The target was a KH domain-containing protein from Pentapetalae.

Target sequence: MPLSRLPPPSAVEMVIPGHAVGKVMGKGGSNIDNIRKISGAAVDIIDSKSSRGDQIAIISGTQEQKRAAENLIQAFIMAT

Starting antibody Fv, numbered sequentially along each chain: VH: QVQLQQSRAELARPGASVKMSCKASGYDFIFYGIQWVKQRPGQALEWIGYIHILFPIKKNNQKFKDKATLTADKSSSTAYMQLSSLTSDDSAVYYCARGIPPFDYWGQGTTLTVSS VL: DIVLTQSPAILSVTPGDSVSLSCRASQSVSDELHWYQQRSHESPRLLITYASSLKSGIPSRFSGNGSGTDFTLNINSVETEDFGMYFCQQTGTRPPTFGGGTKLEIK

A model of the two together, with the target as the first chain:
């Protein structure tokens, strides 16, 4: 099995603080699903193994799609 | 190119309300929120709050929760801030800015003067 | 709220001098410290993000360093267009807060 956890070379990684994970995901994943639809970016959320519950968003797509997804995720972080 | 065009200077009396605007151009408004910042001479800049039209998302600095009301209009790509129950302490330059964080683009500022 | 203390309040220099501006946070903000320039009658302009990353289009004479609570903005060989106010901003803890600024003025 190859080690496929490495992001594509063009992917953006960002940390989602544990206190914001619930807001970024939304009830039943509603917010993250909308972020995917609106931005057009592929967004994978993985566990950072942090004791604080931090998550990592791996974002891929065009430069504009990645930028849009990052800003939408950060908007939810800012709102917490 | 990204621009934030703010409304003209305001003169108001104590107790009144004013509503100022921040019109965005050069990017897709739905992907970025708008920050609001207060600047009084000789004092540190103060973060007032943030609005994102999608979802929507709003967050105010607790200090301004009863002072500033943030709204936005998608069709005109414009964010608004209403300041209520004005006092002389509200006299300042108010900036809108884009970015989360850092604030990468700023409007030119709207000066509010509250005088008796 | 996190307090950012900038020093000195006023820094008087001759063009060509190299200077350092200090920003100290009341508690750790990790690397989430940003620097802005504000010339007279202008809006703020972003210079440095995340303590040390120079924004595209900003002259290389500007640099930043630090982490945690102690941060520095460096200007190598000050030019006449560099005079004005400099603010730090933290975003590591909500609400985001700003320092009181350092005025860089001609001696």
């Amino acid at each position: 099995m190859p080690l496929s956890r490495l992001p594509p070379p063009s992917a953006v990684e960002m940390v989602i603080p544990g206190h914001a994970v619930g807001k970024v995901m939304g009830k039943g994943g509603s917010n993250i699903d909308n972020i995917r639809k609106i931005s057009g970016a592929a967004v994978d959320i993985i566990d950072s193994k942090s004791s604080r519950g931090d998550q990592i968003a791996i974002i891929s797509g065009t430069q504009e799609q990645k930028r849009a997804a990052e800003n939408l995720i950060q908007a939810f972080i800012m709102a917490t | 190119q990204v621009q934030l065009q703010q409304s003209r200077a305001e003169l108001a009396r104590p107790g009144a309300s004013v509503k100022m605007s921040c019109k965005a151009s050069g990017y897709d408004f739905i992907f970025y929120g708008i920050q609001w910042v207060k600047q009084r001479p000789g004092q540190a800049l103060e973060w007032i709050g943030y609005i994102h039209i999608l979802f929507p998302i709003k967050k105010n600095n607790q200090k301004f929760k009863d002072k500033a009301t943030l709204t936005a209009d998608k069709s005109s790509s414009t964010a608004y801030m209403q300041l209520s129950s004005l006092t002389s302490d509200d006299s300042a330059v108010y900036y809108c800015a884009r970015g989360i964080p850092p604030f990468d683009y700023w409007g030119q500022g709207t000066t509010l003067t509250v005088s008796s | 709220d996190i307090v950012l203390t900038q020093s000195p309040a006023i820094l008087s220099v001759t063009p060509g001098d190299s200077v350092s501006l200090s920003c100290r946070a009341s508690q750790s903000v990790s690397d989430e410290l940003h620097w802005y320039q504000q010339r007279s009658h202008e809006s703020p302009r972003l210079l440095i993000t995340y303590a040390s990353s120079l924004k595209s289009g900003i002259p290389s004479r500007f640099s930043g360093n630090g982490s945690g609570t102690d941060f520095t903005l460096n200007i190598n060989s000050v030019e006449t267009e560099d005079f004005g106010m400099y603010f730090c901003q933290q975003t590591g803890t909500r609400p985001p807060t700003f320092g009181g600024g350092t005025k860089l003025e001609i001696k």

Every structure and binding effect described here was a computed prediction, not a measurement.

In the first round, after heavy-chain Tyr50→Gln, Phe55→Lys and Ile100→Phe, predicted binding was reduced. Tyr50 had rested on target Ala75 and Met78, Phe55 on Asn34 and Phe76, and Ile100 on Gln74. The variant could not be placed reliably. Putting polar groups in place of rings on a largely nonpolar surface may have been costly, but no single swap could be blamed.

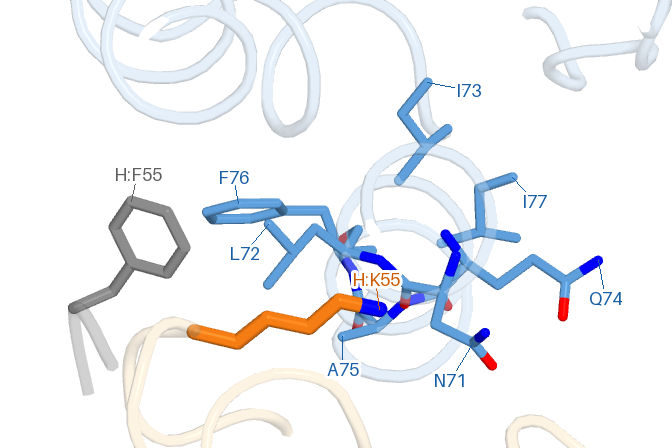
Heavy-chain Phe55→Lys laid onto the earlier pose beside target Asn71 through Ile77, with the old side chain gray, the new one orange and the target blue. Only one of the repeated predictions is pictured each time, with dashes for its possible hydrogen bonds; a bond that most other predictions lack is treated as absent in the text.

The heavy-chain Gln35→Arg substitution was predicted to lower affinity. Gln35, in CDR-H1, had only grazed target Met78, and with arginine no dependable binding geometry emerged. A long, charged side chain may have been hard to accommodate beside the methionine.

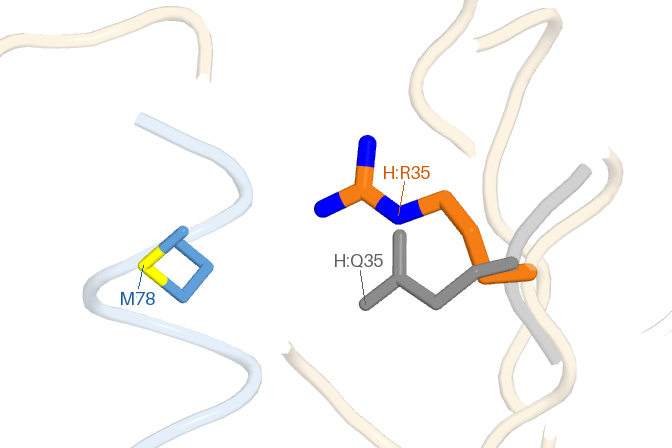
Heavy-chain Gln35→Arg near target Met78.

For heavy-chain Leu54→Ile and Phe55→Leu with light-chain Arg94→Thr, the computed binding outlook was negative. Leu54 had lain against target Ile38, next to Phe55 in CDR-H2, while Arg94 had touched and hydrogen-bonded to target Thr80. The new arrangement was uncertain, though the loss of an aromatic face or of arginine's reach could have mattered.

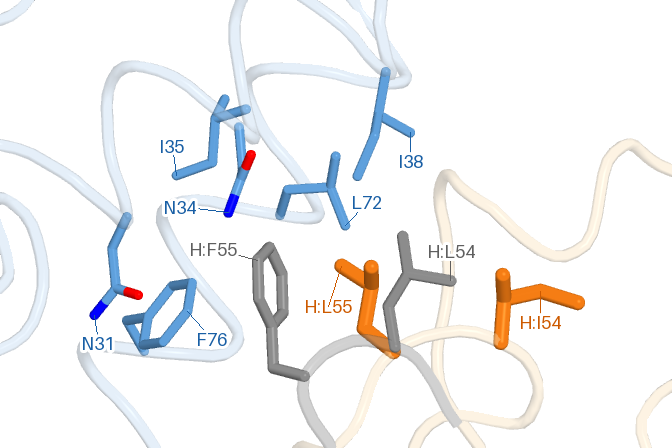
Heavy-chain Phe55→Leu and Leu54→Ile laid onto the earlier pose near target Asn34, Ile38 and Phe76.

Round four combined heavy-chain Phe31→Tyr and Phe55→Leu with light-chain Pro96→Thr, and its predicted binding was judged worse than the baseline's. Phe31 had covered target Ile38 and Ala68, and Pro96 had met Met78. Both swaps brought hydroxyls to nonpolar contacts, and the Phe55 ring was again missing. Without a trustworthy model, these effects could not be separated.

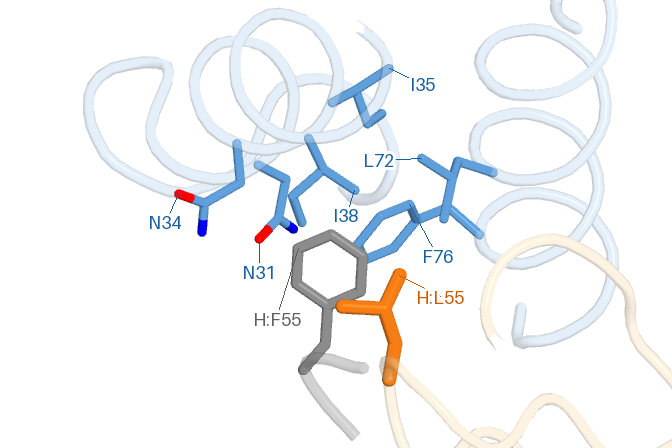
Heavy-chain Phe55→Leu near target Asn34, Ile35, Ile38 and Phe76.

With heavy-chain Leu54→Met and Ile100→Thr, the modelled complex seemed about as tightly bound as before. Methionine kept the contact with target Ile38, and threonine the one with Gln74. One remained hydrophobic and the other β-branched, which may explain the tolerance. The starting design remained the baseline.

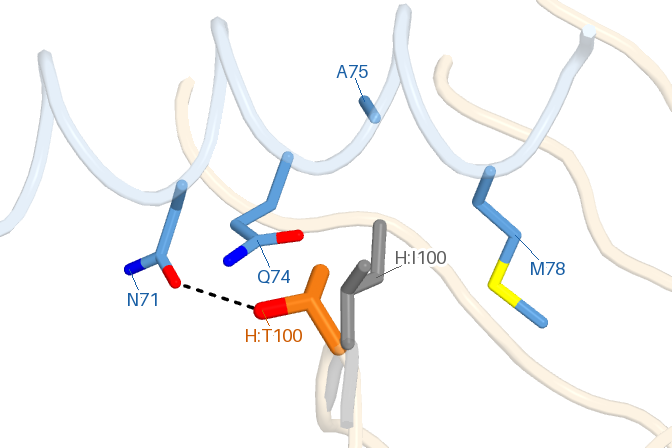
Heavy-chain Ile100→Thr near target Asn71, Gln74, Ala75 and Met78.

The computed change in binding for heavy-chain Pro101→Arg and Asp104→Glu was an increase. Neither CDR-H3 position had touched the target consistently; now Arg101 brushed Gln74 and Ile77, while Glu104 still had no stable partner. Elsewhere, heavy-chain Ile100 reached target Met78 and the Phe31 backbone hydrogen-bonded to target Asn71, although Tyr32 left target Arg67 and His52 left Ala75. The gain may have come from a resettling of the loops. The pair entered the baseline.

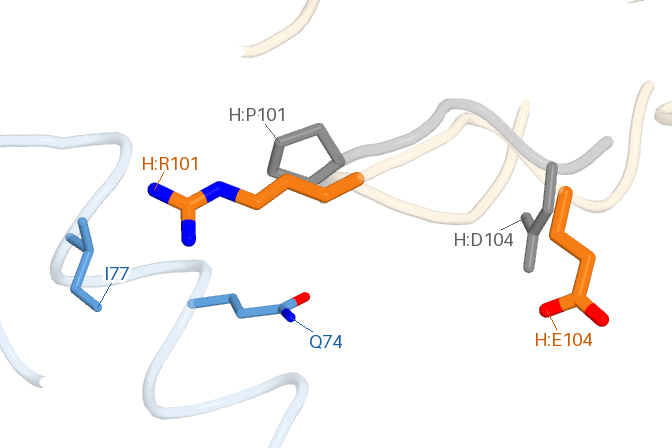
Heavy-chain Pro101→Arg and Asp104→Glu with target Gln74 and Ile77.

After heavy-chain Ile57→Leu in round seven, predicted binding improved. Both isomers sat against target Ala75, Phe76 and Ala79, so the direct contacts did not explain the difference. Nearby, heavy-chain His52 moved from target Leu72 to Ala75 and Ile100 lost Ala75. Phe31 gained target Leu72, and Tyr32 took over the hydrogen bond to Asn71. Leucine's more distant branch point perhaps let its neighbors fit better, and the swap was kept.

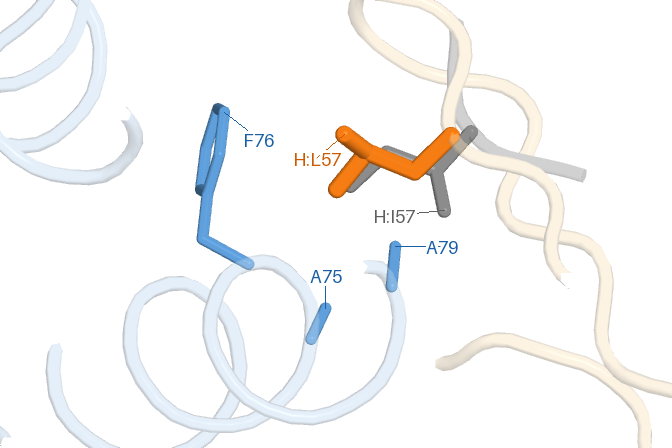
Heavy-chain Ile57→Leu against target Ala75, Phe76 and Ala79.

Together, heavy-chain Phe55→Leu, Lys59→Arg and Arg98→Asn were predicted to weaken affinity greatly. Lys59 had touched target Ala79, Arg98 had made no lasting contact, and the variant found no convincing placement. Every variant lacking Phe55 had now fared poorly, suggesting that its ring mattered against target Asn34 and Phe76, though it had never been changed alone.

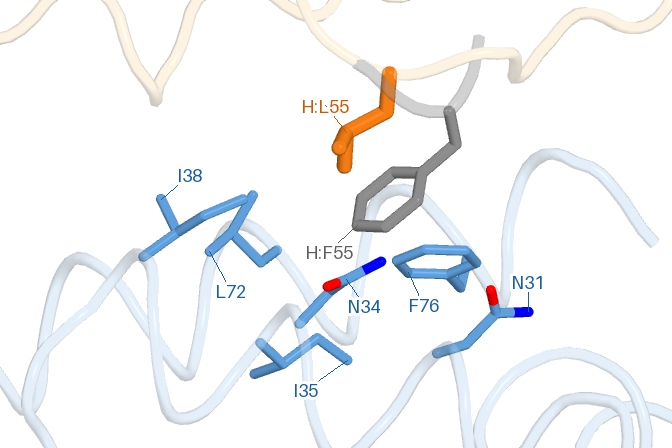
Heavy-chain Phe55→Leu with target Asn31, Asn34, Leu72 and Phe76.

The predicted outlook for heavy-chain Phe31→Lys was positive. Lysine retained the contacts with target Ile38 and Ala68 but gave up Leu72, which heavy-chain His52 picked up in place of Ala75. Heavy-chain Tyr32 settled against target Ala68 and shifted its hydrogen bond from Asn71 to the Ala68 backbone. Lysine's hydrocarbon stem apparently supplied enough packing, while its charged tip could remain in water. Lys31 joined the baseline.

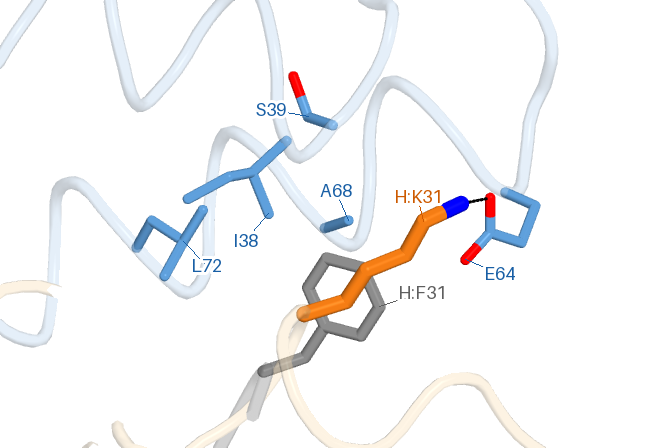
Heavy-chain Phe31→Lys near target Ile38, Glu64, Ala68 and Leu72.

In round ten, the light-chain Asp31→Lys variant was judged about equivalent to the baseline in predicted binding. Neither side chain engaged the target from this CDR-L1 position, which probably explained why reversing the charge mattered so little. The swap was not retained.

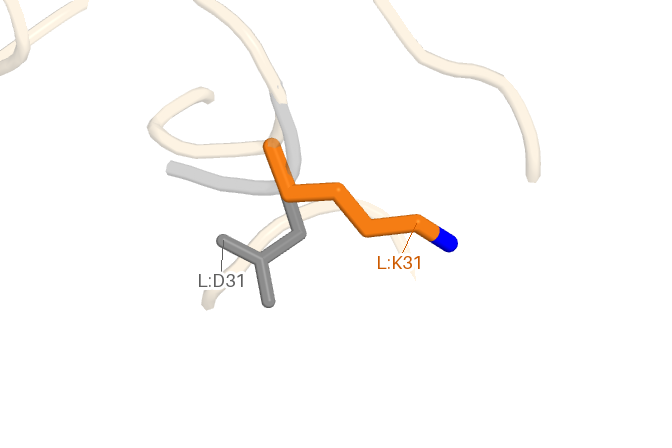
Light-chain Asp31→Lys, with no target residue close enough to be drawn.

With heavy-chain Gly99→Leu, the modelled complex seemed far more loosely bound. Glycine had scarcely touched target Asn71, whereas leucine made a backbone hydrogen bond to it and lay against Ala75 and Met78. Heavy-chain Tyr50 also gained a bond to the target Ala75 backbone. However, Ile100 shifted from target Gln74 to Arg67, and Phe55 lost target Ile35 and Ile38. The new contacts seemed to come at the expense of the wider fit.

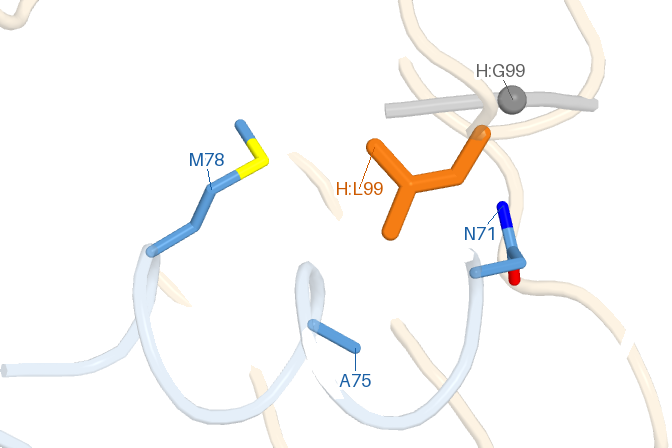
Heavy-chain Gly99→Leu near target Asn71, Ala75 and Met78.

For heavy-chain Gly99→Ala, the computed change in binding was a large decrease. Alanine only skimmed target Asn71, as glycine had, yet heavy-chain Phe55 again lost target Ile35. Since even a methyl group was costly, CDR-H3 may have needed a backbone conformation or a close fit that only glycine allowed. Gly99 stayed.

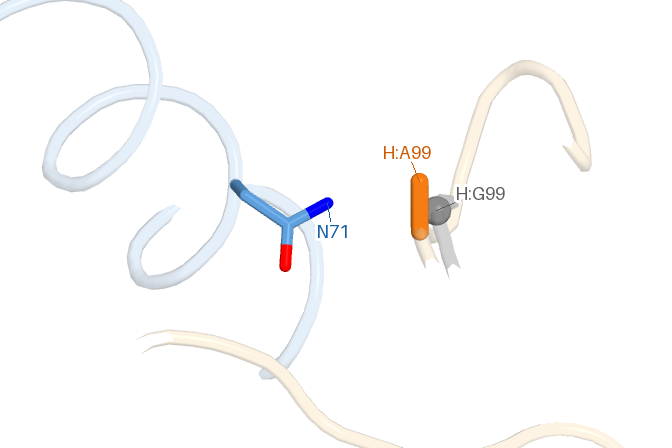
Heavy-chain Gly99→Ala beside target Asn71.

After heavy-chain Tyr32→Glu and Leu57→Val, predicted binding fell sharply. Glutamate formed a salt bridge with target Arg67 and a hydrogen bond with Asn71, but lost tyrosine's packing and backbone bond at Ala68. The shorter valine touched target Phe76 and Ala79 but no longer Ala75, which heavy-chain Ile100 also left. The new polar contacts, which compete with water, apparently could not repay these losses.

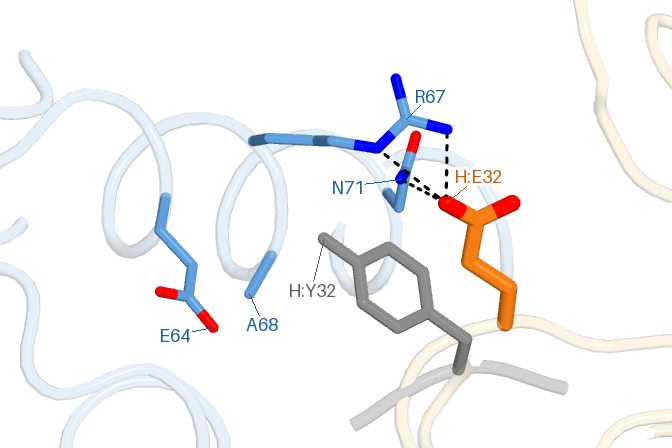
Heavy-chain Tyr32→Glu near target Glu64, Arg67, Ala68 and Asn71.

The heavy-chain Ile100→Ser and Glu104→Gln substitutions were predicted to reduce affinity substantially. Ile100 had spanned target Gln74, Ala75 and Met78; serine kept only Gln74 and added a hydrogen bond to Asn71. Glu104 had by then formed a salt bridge with target Arg67, which neutral glutamine could not replace. Either the lost nonpolar cover or the lost charge pair could have been responsible.

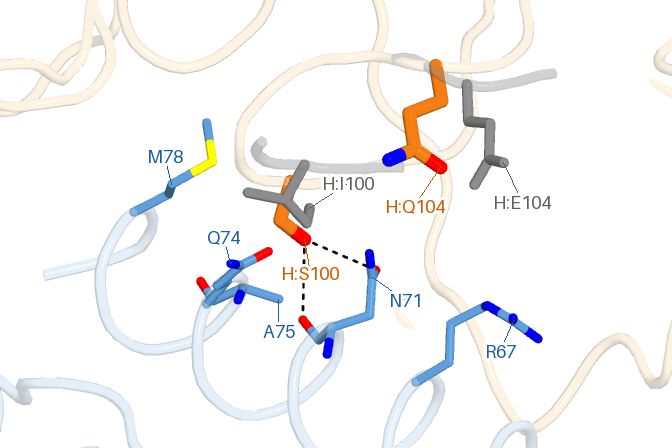
Heavy-chain Ile100→Ser and Glu104→Gln near target Arg67, Asn71, Gln74, Ala75 and Met78.

For heavy-chain Gly33→Ser and His52→Glu with light-chain Ser53→Thr, the computed outlook was favorable. Gly33 had hardly met target Asn71, whereas Ser33 made a backbone hydrogen bond to it. Glu52 leaned on target Ala75 instead of Leu72, and light-chain position 53 stayed clear of the target. Heavy-chain Tyr50 gained hydrogen bonds to the target backbone at Ala75 and Ala79, and Ile30 reached target Ile38, while Phe55 lost Ile38 and Leu72. The added bonds may have helped, but no swap could be credited alone. All were carried forward.

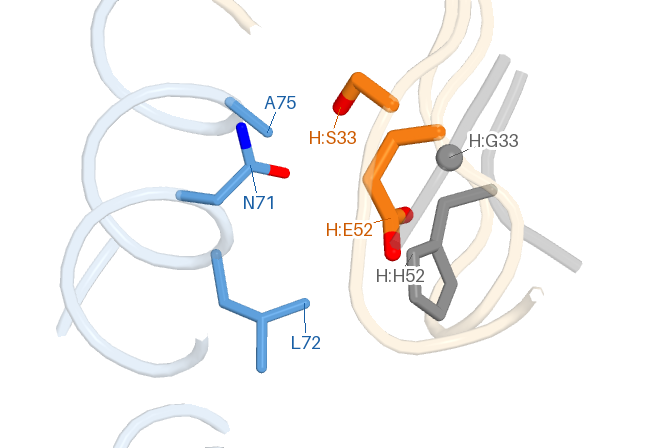
Heavy-chain His52→Glu and Gly33→Ser near target Asn71, Leu72 and Ala75.

That variant was the best overall, with a confidently modelled interface and far better predicted binding than the start. It carried heavy-chain Phe31→Lys, Gly33→Ser, His52→Glu, Ile57→Leu, Pro101→Arg and Asp104→Glu, plus light-chain Ser53→Thr.

Final sequence: VH: QVQLQQSRAELARPGASVKMSCKASGYDFIKYSIQWVKQRPGQALEWIGYIEILFPLKKNNQKFKDKATLTADKSSSTAYMQLSSLTSDDSAVYYCARGIRPFEYWGQGTTLTVSS VL: DIVLTQSPAILSVTPGDSVSLSCRASQSVSDELHWYQQRSHESPRLLITYASTLKSGIPSRFSGNGSGTDFTLNINSVETEDFGMYFCQQTGTRPPTFGGGTKLEIK

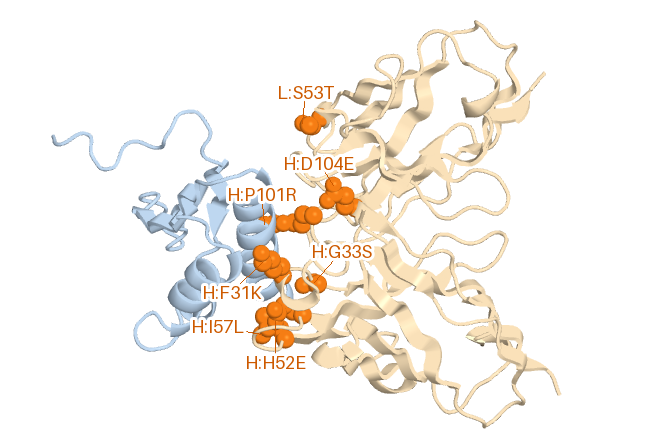
The whole final complex, with the target pale blue, the binder pale orange and side chains that differ from the start as orange spheres.

The predictions favored broad nonpolar cover of the target's helical face. Heavy-chain Phe55 supplied a ring against target Asn31, Asn34, Ile35 and Phe76, and Leu54 an aliphatic group against Ile38 and Leu72. Leucine was preferred to isoleucine at heavy-chain 57, over target Ala75, Phe76 and Ala79. Target Met78 was surrounded by heavy-chain Trp47, Tyr50 and Ile100 and light-chain Pro96. At heavy-chain 31, flexible lysine served better than phenylalanine.

The favored polar contacts accompanied this packing. Heavy-chain Tyr32 and Tyr50 combined ring contacts with hydrogen bonds to the target backbone, Ser33 engaged target Asn71, and light-chain Arg94 reached the backbone of target Met78 and Thr80. The predictions argued most clearly against replacing heavy-chain Gly99 or placing arginine at heavy-chain 35. Less directly, since those swaps came in groups, they argued against removing the heavy-chain aromatic rings at 32, 50 and 55, neutralizing Glu104, or trading nonpolar packing for a new hydrogen bond or salt bridge.